# Side-chain swaps in a minibinder against prepilin

The target is prepilin from Enterobacteriaceae.

Target sequence: MWRALGGKLKITQLSSTGYLGQFDFCAIARMGNAEDSHYCQVVESPSGSRKWYKYEHKTGCIASCVTLN

Starting binder: MRYYVIEASPDKDRDVRPVDADALRRYEAEARSPAPGYRVVARRTDIPGSGVWAIQFNIFDERSGSLVKSRSIIAEPD

In silico complex, binder last:
């Protein structure tokens, strides 16, 4: 679900793993809970493509993704 | 400029919140001189033509290689 962040920006959270969709920016919003090692990575690939991906290991991490209206 | 932060660590997260330019300067300084045993990787993303940009600081424990904190700043023109 999208919500207003401020100005013209809106933000949503995504829990899926792998391809997240097309956004202007995505951040790690929650790293989740890991006992021995923690891995959560949210990346744009290729750079500048607006295509974002989440990779995780044992975490349940969540991404927050932002777009300009 | 308006700034917002998204910050996460193991077992703790916070909703996105506004921050000021002093906070951004502190986060950038931390990236330049991380605490012993930690390494910071920074990435910048710009939204073309908008004046909006974001920088993500990922902080890793050097010994384990584990991500221990992620802090992303989003900047938006007034």
């Amino acid at each position: 679900m999208w919500r207003a962040l401020g100005g013209k920006l809106k933000i949503t959270q995504l829990s899926s793993t792998g391809y997240l969709g097309q956004f202007d920016f995505c951040a790690i919003a929650r790293m989740g809970n890991a006992e021995d090692s923690h891995y959560c990575q949210v990346v744009e690939s290729p750079s500048g493509s607006r295509k974002w991906y989440k990779y995780e290991h044992k975490t349940g991490c969540i991404a927050s993704c932002v777009t300009l209206n | 400029m308006r700034y917002y932060v998204i910050e996460a660590s193991p077992d703790k997260d916070r909703d996105v919140r506004p921050v000021d330019a002093d906070a951004l300067r502190r986060y950038e300084a931390e990236a330049r001189s991380p605490a012993p045993g930690y390494r910071v990787v920074a990435r910048r993303t710009d939204i073309p033509g908008s004046g909006v940009w974001a920088i993500q600081f990922n902080i890793f424990d050097e010994r384990s290689g584990s991500l221990v904190k992620s802090r992303s700043i989003i900047a938006e023109p007034d």

Every structure and every effect on binding described here is a computer prediction, not a measurement.

## Step 1: Asp11 to Phe, Leu67 to Ala, Ile74 to Val

Q: How do these binder swaps compare with the starting baseline?

A: The variant comes out far behind in the prediction, with no reliable placement. Leu67 rested on target Met31 and Ile74 on target Phe25, so shortening both may remove useful hydrophobic surface. Loop residue Asp11 had no lasting contact.

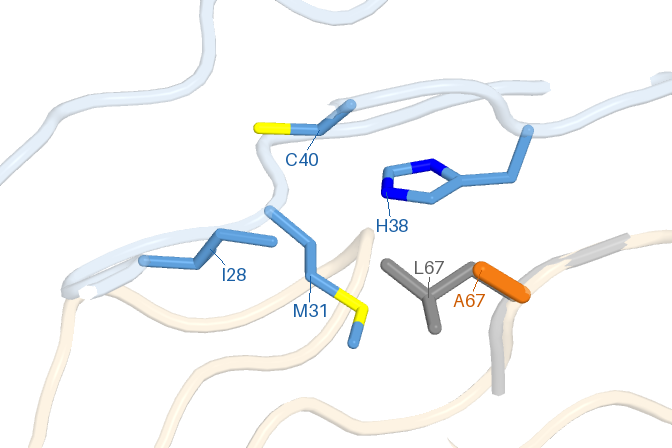
Leu67 to Ala, overlaid on the earlier pose, with the old side chain gray, the new orange, and target Ile28, Met31, His38 and Cys40 blue. Here and below, any dashes link polar atoms that lie close in one sampled model; the discussion ignores those that don't recur across predictions.

## Step 2: Asp13 to Ile, Gln56 to Met, Lys69 to Glu

Q: What follows from changing three polar strand residues?

A: A much weaker binder is expected. Asp13 lay against target Arg30, while Gln56 and Lys69 only grazed the target. The model cannot place the variant confidently, leaving the cause open.

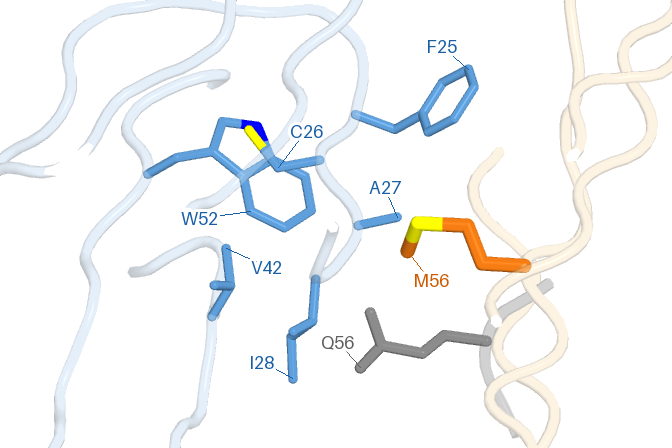
Gln56 to Met, with target Phe25, Ala27 and Ile28.

## Step 3: Arg43 to Ser, Ile47 to Val, Leu67 to Met

Q: How do two smaller residues and a methionine fare?

A: They come out ahead in the prediction, and all three enter the baseline. Met67 keeps leucine's contact with target Met31, adds Ile28 and Tyr39, and hydrogen-bonds through its backbone to target His38. Its flexible, unbranched chain may help the loop settle, though no swap is isolated. Val47 keeps target Asp24 but loses Leu68, and Ser43 makes no lasting contact.

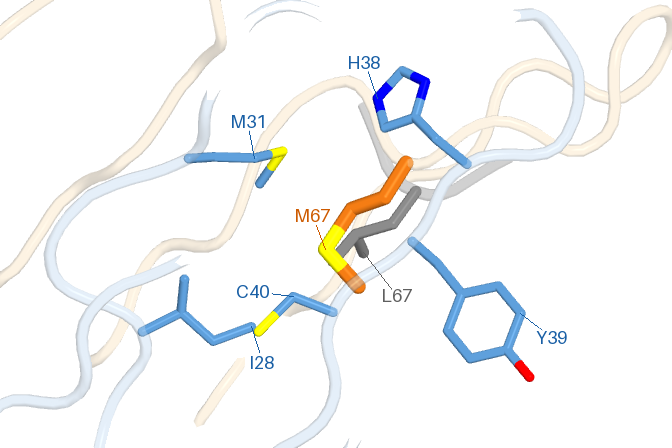
Leu67 to Met, with target Met31, His38 and Tyr39.

## Step 4: Asp13 to Asn, Ser66 to Ala, Ile74 to Trp

Q: What does a large ring do alongside two subtler swaps?

A: This design is expected to be a stronger binder and becomes the baseline. Ile74 met only target Phe25, whereas Trp74 also reaches from its strand to target Leu5, Leu9, Ile11, Ala27 and Val66. Covering this hydrophobic patch plausibly helps, but so might Asn13's new hydrogen bond to the target's Met31 backbone. Ala66 rests on target Ser37, giving up serine's hydrogen bonds.

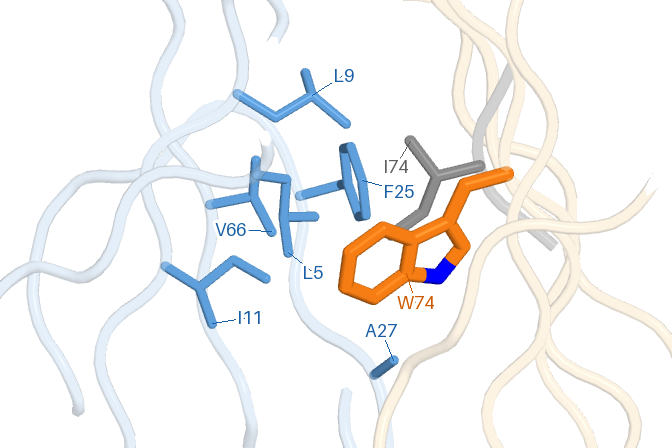
Ile74 to Trp, with target Leu5, Leu9, Ile11 and Phe25.

## Step 5: Val16 to Leu, Glu28 to Tyr

Q: What does extra bulk in a loop and a helix bring?

A: Binding is far less likely, by the model, and no dependable pose emerges. Val16 touched target Leu5, while Glu28 had no steady partner. These contacts do not explain the drop.

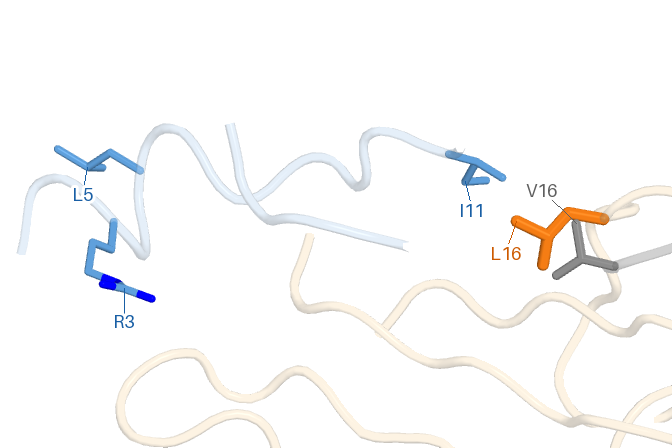
Val16 to Leu, with target Arg3, Leu5 and Ile11.

## Step 6: Ile6 to Tyr, Val16 to Glu, Lys69 to Phe

Q: How do two aromatics and an acid compare?

A: They fall far behind in the prediction, despite new contacts. Tyr6 hydrogen-bonds to target Ser64, Glu16 trades target Leu5 for a salt bridge with Arg3, and position 69 still skims target Met31. Lost packing, including binder Tyr4 on target Leu9, may outweigh the polar gains.

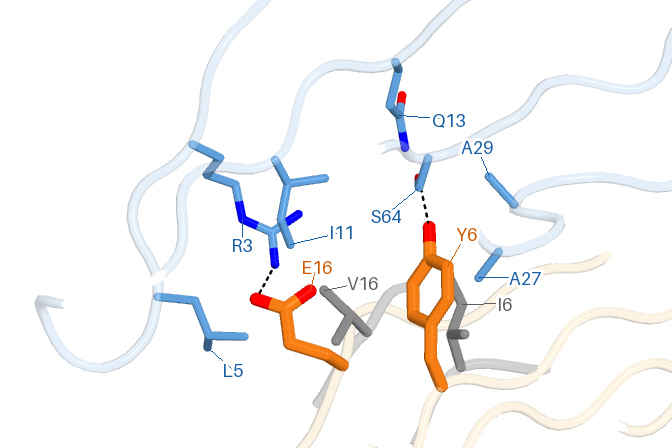
Ile6 to Tyr and Val16 to Glu, with target Arg3, Leu5 and Ser64.

## Step 7: Thr45 to Phe, Ala66 to Leu, Ser72 to His

Q: What if three small side chains grow?

A: The expected result is a much weaker binder, without a settled pose. Thr45 already met target Phe25, Ala66 met target Ser37 and Ser72 grazed target Ala27, so crowding is possible.

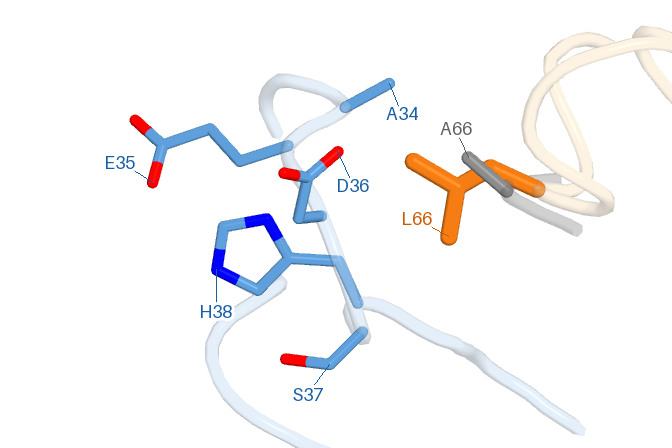
Ala66 to Leu, with target Ser37 and His38.

## Step 8: Met67 to Ile, Lys69 to Arg, Ser72 to Gln

Q: Do swaps within a chemical class matter?

A: By the model, this variant is far less likely to bind, and its placement is uncertain. Branched isoleucine may fit poorly where Met67 lay against target Met31, Tyr39 and Cys40. The other two positions made only glancing contact.

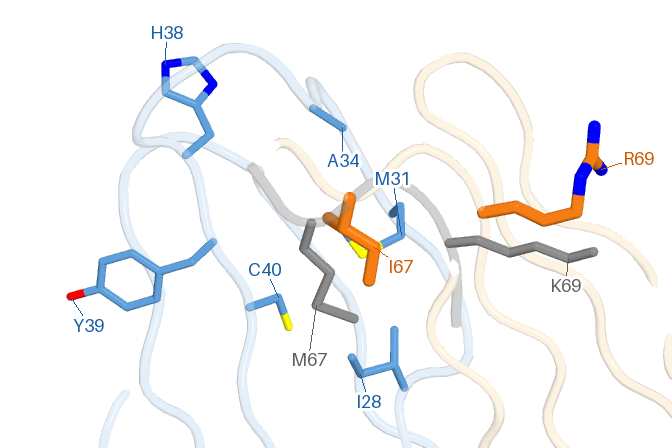
Met67 to Ile and Lys69 to Arg, with target Met31, His38 and Tyr39.

## Step 9: Val16 to Leu, Trp74 to Val

Q: What happens when one hydrophobic residue grows and another shrinks?

A: The pair lands far behind in the prediction. Of tryptophan's broad patch, Val74 retains only target Phe25, which probably costs buried surface. Leu16 shifts from target Leu5 to Ile11, and binder Asn13 loses its hydrogen bond.

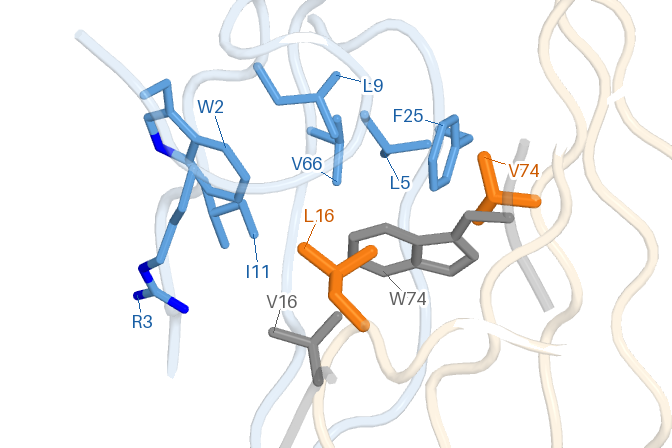
Trp74 to Val and Val16 to Leu, with target Leu5, Ile11 and Phe25.

## Step 10: Lys69 to Arg, Trp74 to Val

Q: How does that valine fare with a different companion?

A: Again a much weaker binder is expected. Arg69 brushes target Met31 as lysine did, while Val74 reaches only target Phe25. Binder Gln56 and Glu76 also lose hydrogen bonds. The repeat suggests tryptophan matters, although neither step changes it alone.

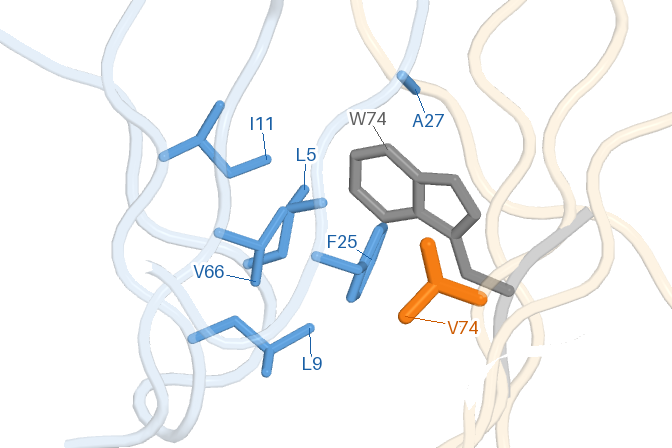
Trp74 to Val, with target Leu9, Phe25 and Val66.

## Step 11: Tyr4 to Phe, Pro10 to Asn, Val68 to Asp

Q: What comes of redistributing polar groups?

A: The model makes binding far less likely. Phe4 keeps target Leu5 but loses Leu9, and Asn10 meets target Asn33 in place of Met31. Reduced hydrophobic contact or a looser loop could be responsible. Position 68 has no steady partner either way.

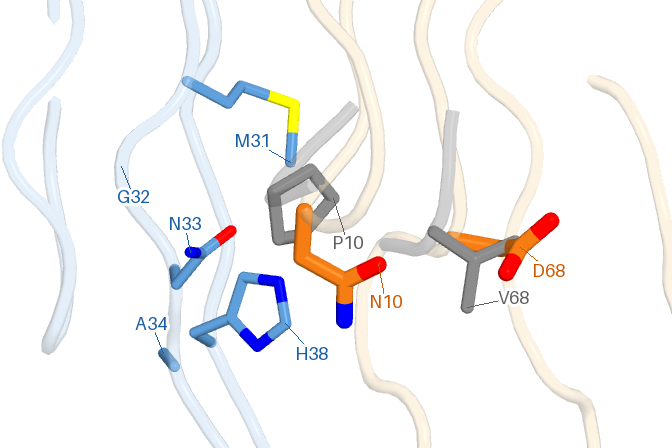
Pro10 to Asn and Val68 to Asp, with target Met31 and Asn33.

## Step 12: Ser9 to Trp, Thr45 to Met, Met67 to Leu

Q: Where does this more hydrophobic combination land?

A: It trails far behind in the prediction, with no trustworthy pose. Replacing Met67 or Thr45 may disturb packing at target Met31 or Phe25, and tryptophan adds considerable bulk where Ser9 skimmed target Met31.

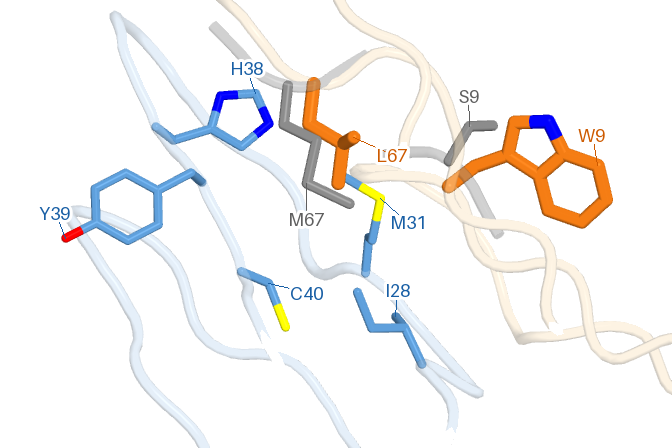
Met67 to Leu and Ser9 to Trp, overlaid on the earlier pose, with target Met31 and Tyr39.

## Step 13: Tyr4 to Arg, Ser9 to Ile, Lys69 to Gln

Q: What if a positive charge moves between strands?

A: This is expected to be a far weaker binder, and it cannot be placed reliably. Tyr4 lay on target Leu5 and Leu9, probably poor neighbours for a charge, though the other swaps may contribute.

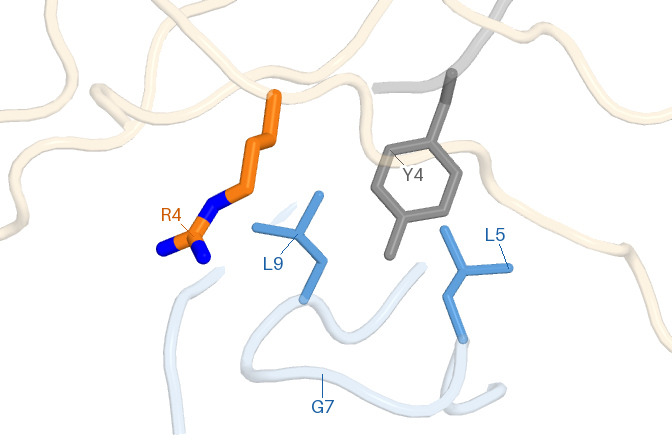
Tyr4 to Arg, overlaid on the earlier pose, with target Leu5, Gly7 and Leu9.

## Step 14: Ser9 to Ala, Val47 to Leu, Val68 to Ala

Q: How do three modest swaps add up?

A: The design is much less likely to bind, by the model, and lacks a clear pose. Of the three, only Val47 had firm contacts, with target Asp24 and Leu68. The contacts leave so large a loss unexplained.

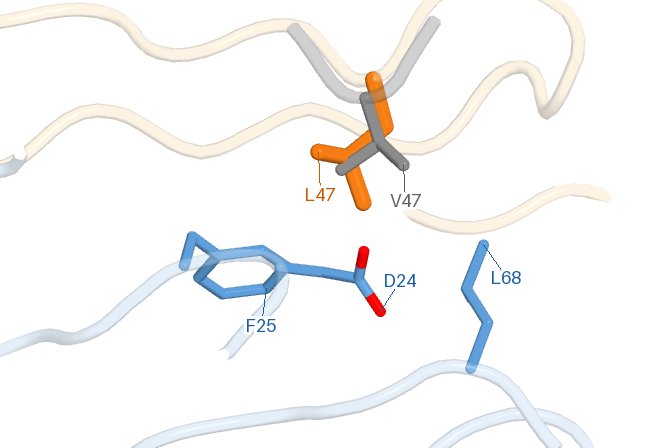
Val47 to Leu, with target Asp24, Phe25 and Leu68.

## Step 15: Ala54 to Met, Ser70 to Arg

Q: What do long side chains do at these strand positions?

A: They put the variant far behind in the prediction, with its placement unresolved. Ala54 sat against target Phe25 and Ser70 against target Ile28, so longer residues may hold the surfaces apart.

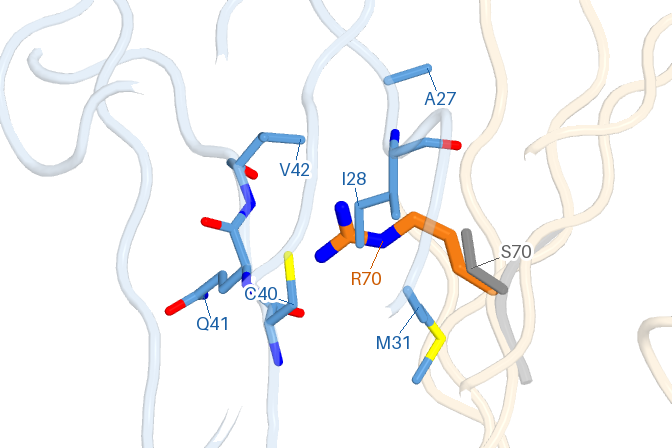
Ser70 to Arg, overlaid on the earlier pose, with target Ile28 and Met31.

## Step 16: Arg2 to Met, Asp78 to Asn

Q: What if each end of the binder loses a charge?

A: Binding becomes more likely, by the model, and both swaps join the baseline. Met2 still lies on target Gly7 but lacks arginine's hydrogen bond to the target's Gly6 backbone. Position 78 has no lasting contact before or after, so the contacts do not explain the gain.

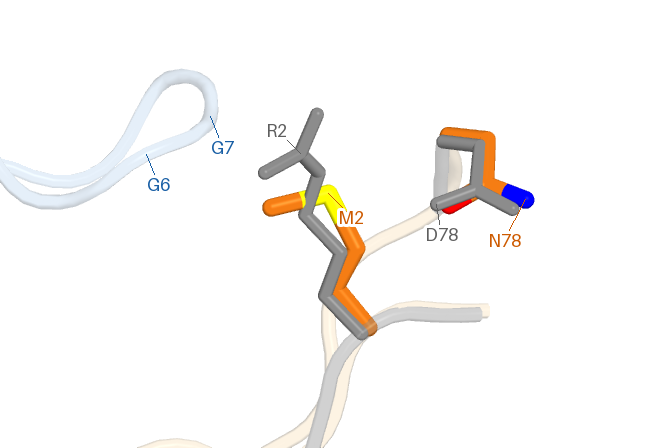
Arg2 to Met and Asp78 to Asn, with target Gly6 and Gly7.

## Step 17: Met2 to Tyr, Gly65 to Ser, Met67 to Leu

Q: What follows from replacing two methionines and a glycine?

A: A much weaker binder is expected. Tyr2 loses target Gly7, and Ser65 only grazes target His38. Leu67 keeps target Met31 and Cys40 but loses Tyr39 and the hydrogen bonds to His38, again suggesting that methionine suits this loop.

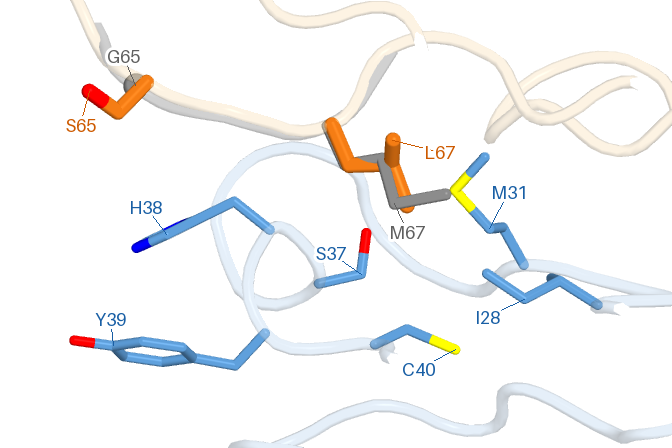
Met67 to Leu and Gly65 to Ser, with target Met31, His38 and Tyr39.

## Step 18: Glu7 to Leu, Ser72 to Tyr

Q: How do two less polar strand residues fare?

A: They come out far behind in the prediction, with no convincing pose. Glu7 and Ser72 only brushed target Ala29 and Ala27, respectively. Every enlargement tried at binder position 72 accompanies a loss, which may reflect limited room.

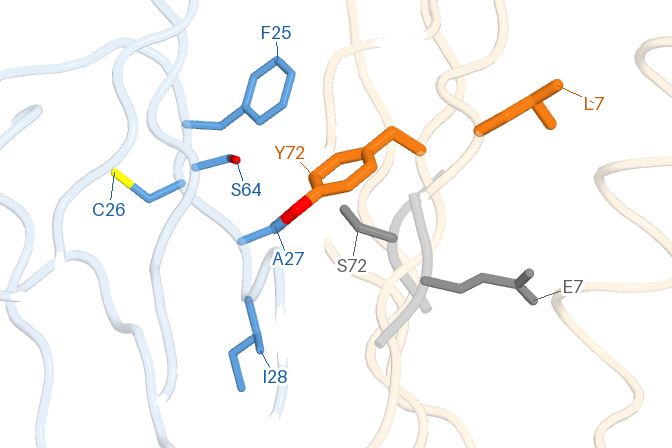
Ser72 to Tyr and Glu7 to Leu, with target Phe25, Ala27 and Ile28.

## The final design

The best design carries the swaps from steps 3, 4 and 16. It is expected to be a much stronger binder than the start, and its interface is confidently modelled.

Final binder: MMYYVIEASPDKNRDVRPVDADALRRYEAEARSPAPGYRVVASRTDVPGSGVWAIQFNIFDERSGAMVKSRSIWAEPN

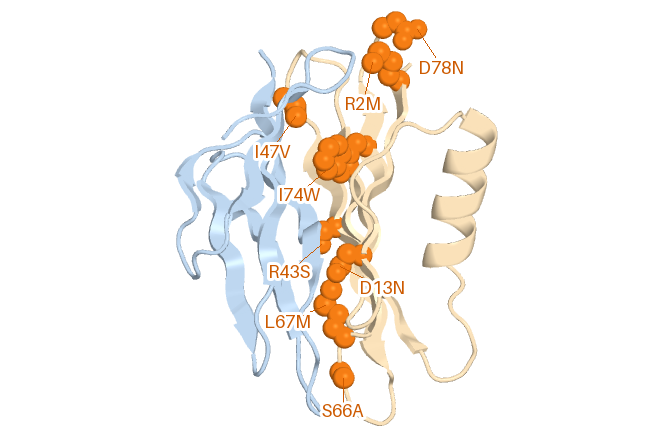
The final complex, with the target pale blue, the binder pale orange and side chains that differ from the start as orange spheres.

## What this target wants

The predictions favor hydrophobic cover in two regions. In one, a large aromatic, binder Trp74, spans target Leu5, Ile11, Phe25, Ala27 and Val66, while binder Tyr4 and Val16 also cover Leu5. In the other, flexible binder Met67 lies on target Met31, Tyr39 and Cys40, with its backbone bonded to target His38, and binder Pro10 adds packing at Met31.

Polar residues complete the favored interface. Binder Asn13, Gln56 and Glu76 hydrogen-bond to the target's backbone, and binder Asp15 pairs with target Arg3.

The predictions also favor keeping binder positions 45, 47, 54, 66, 70 and 72 compact. They disfavor shrinking Trp74, putting a branched residue at 67, or placing charge at 4 or 16. Because the swaps always come in groups, each of these preferences remains an inference.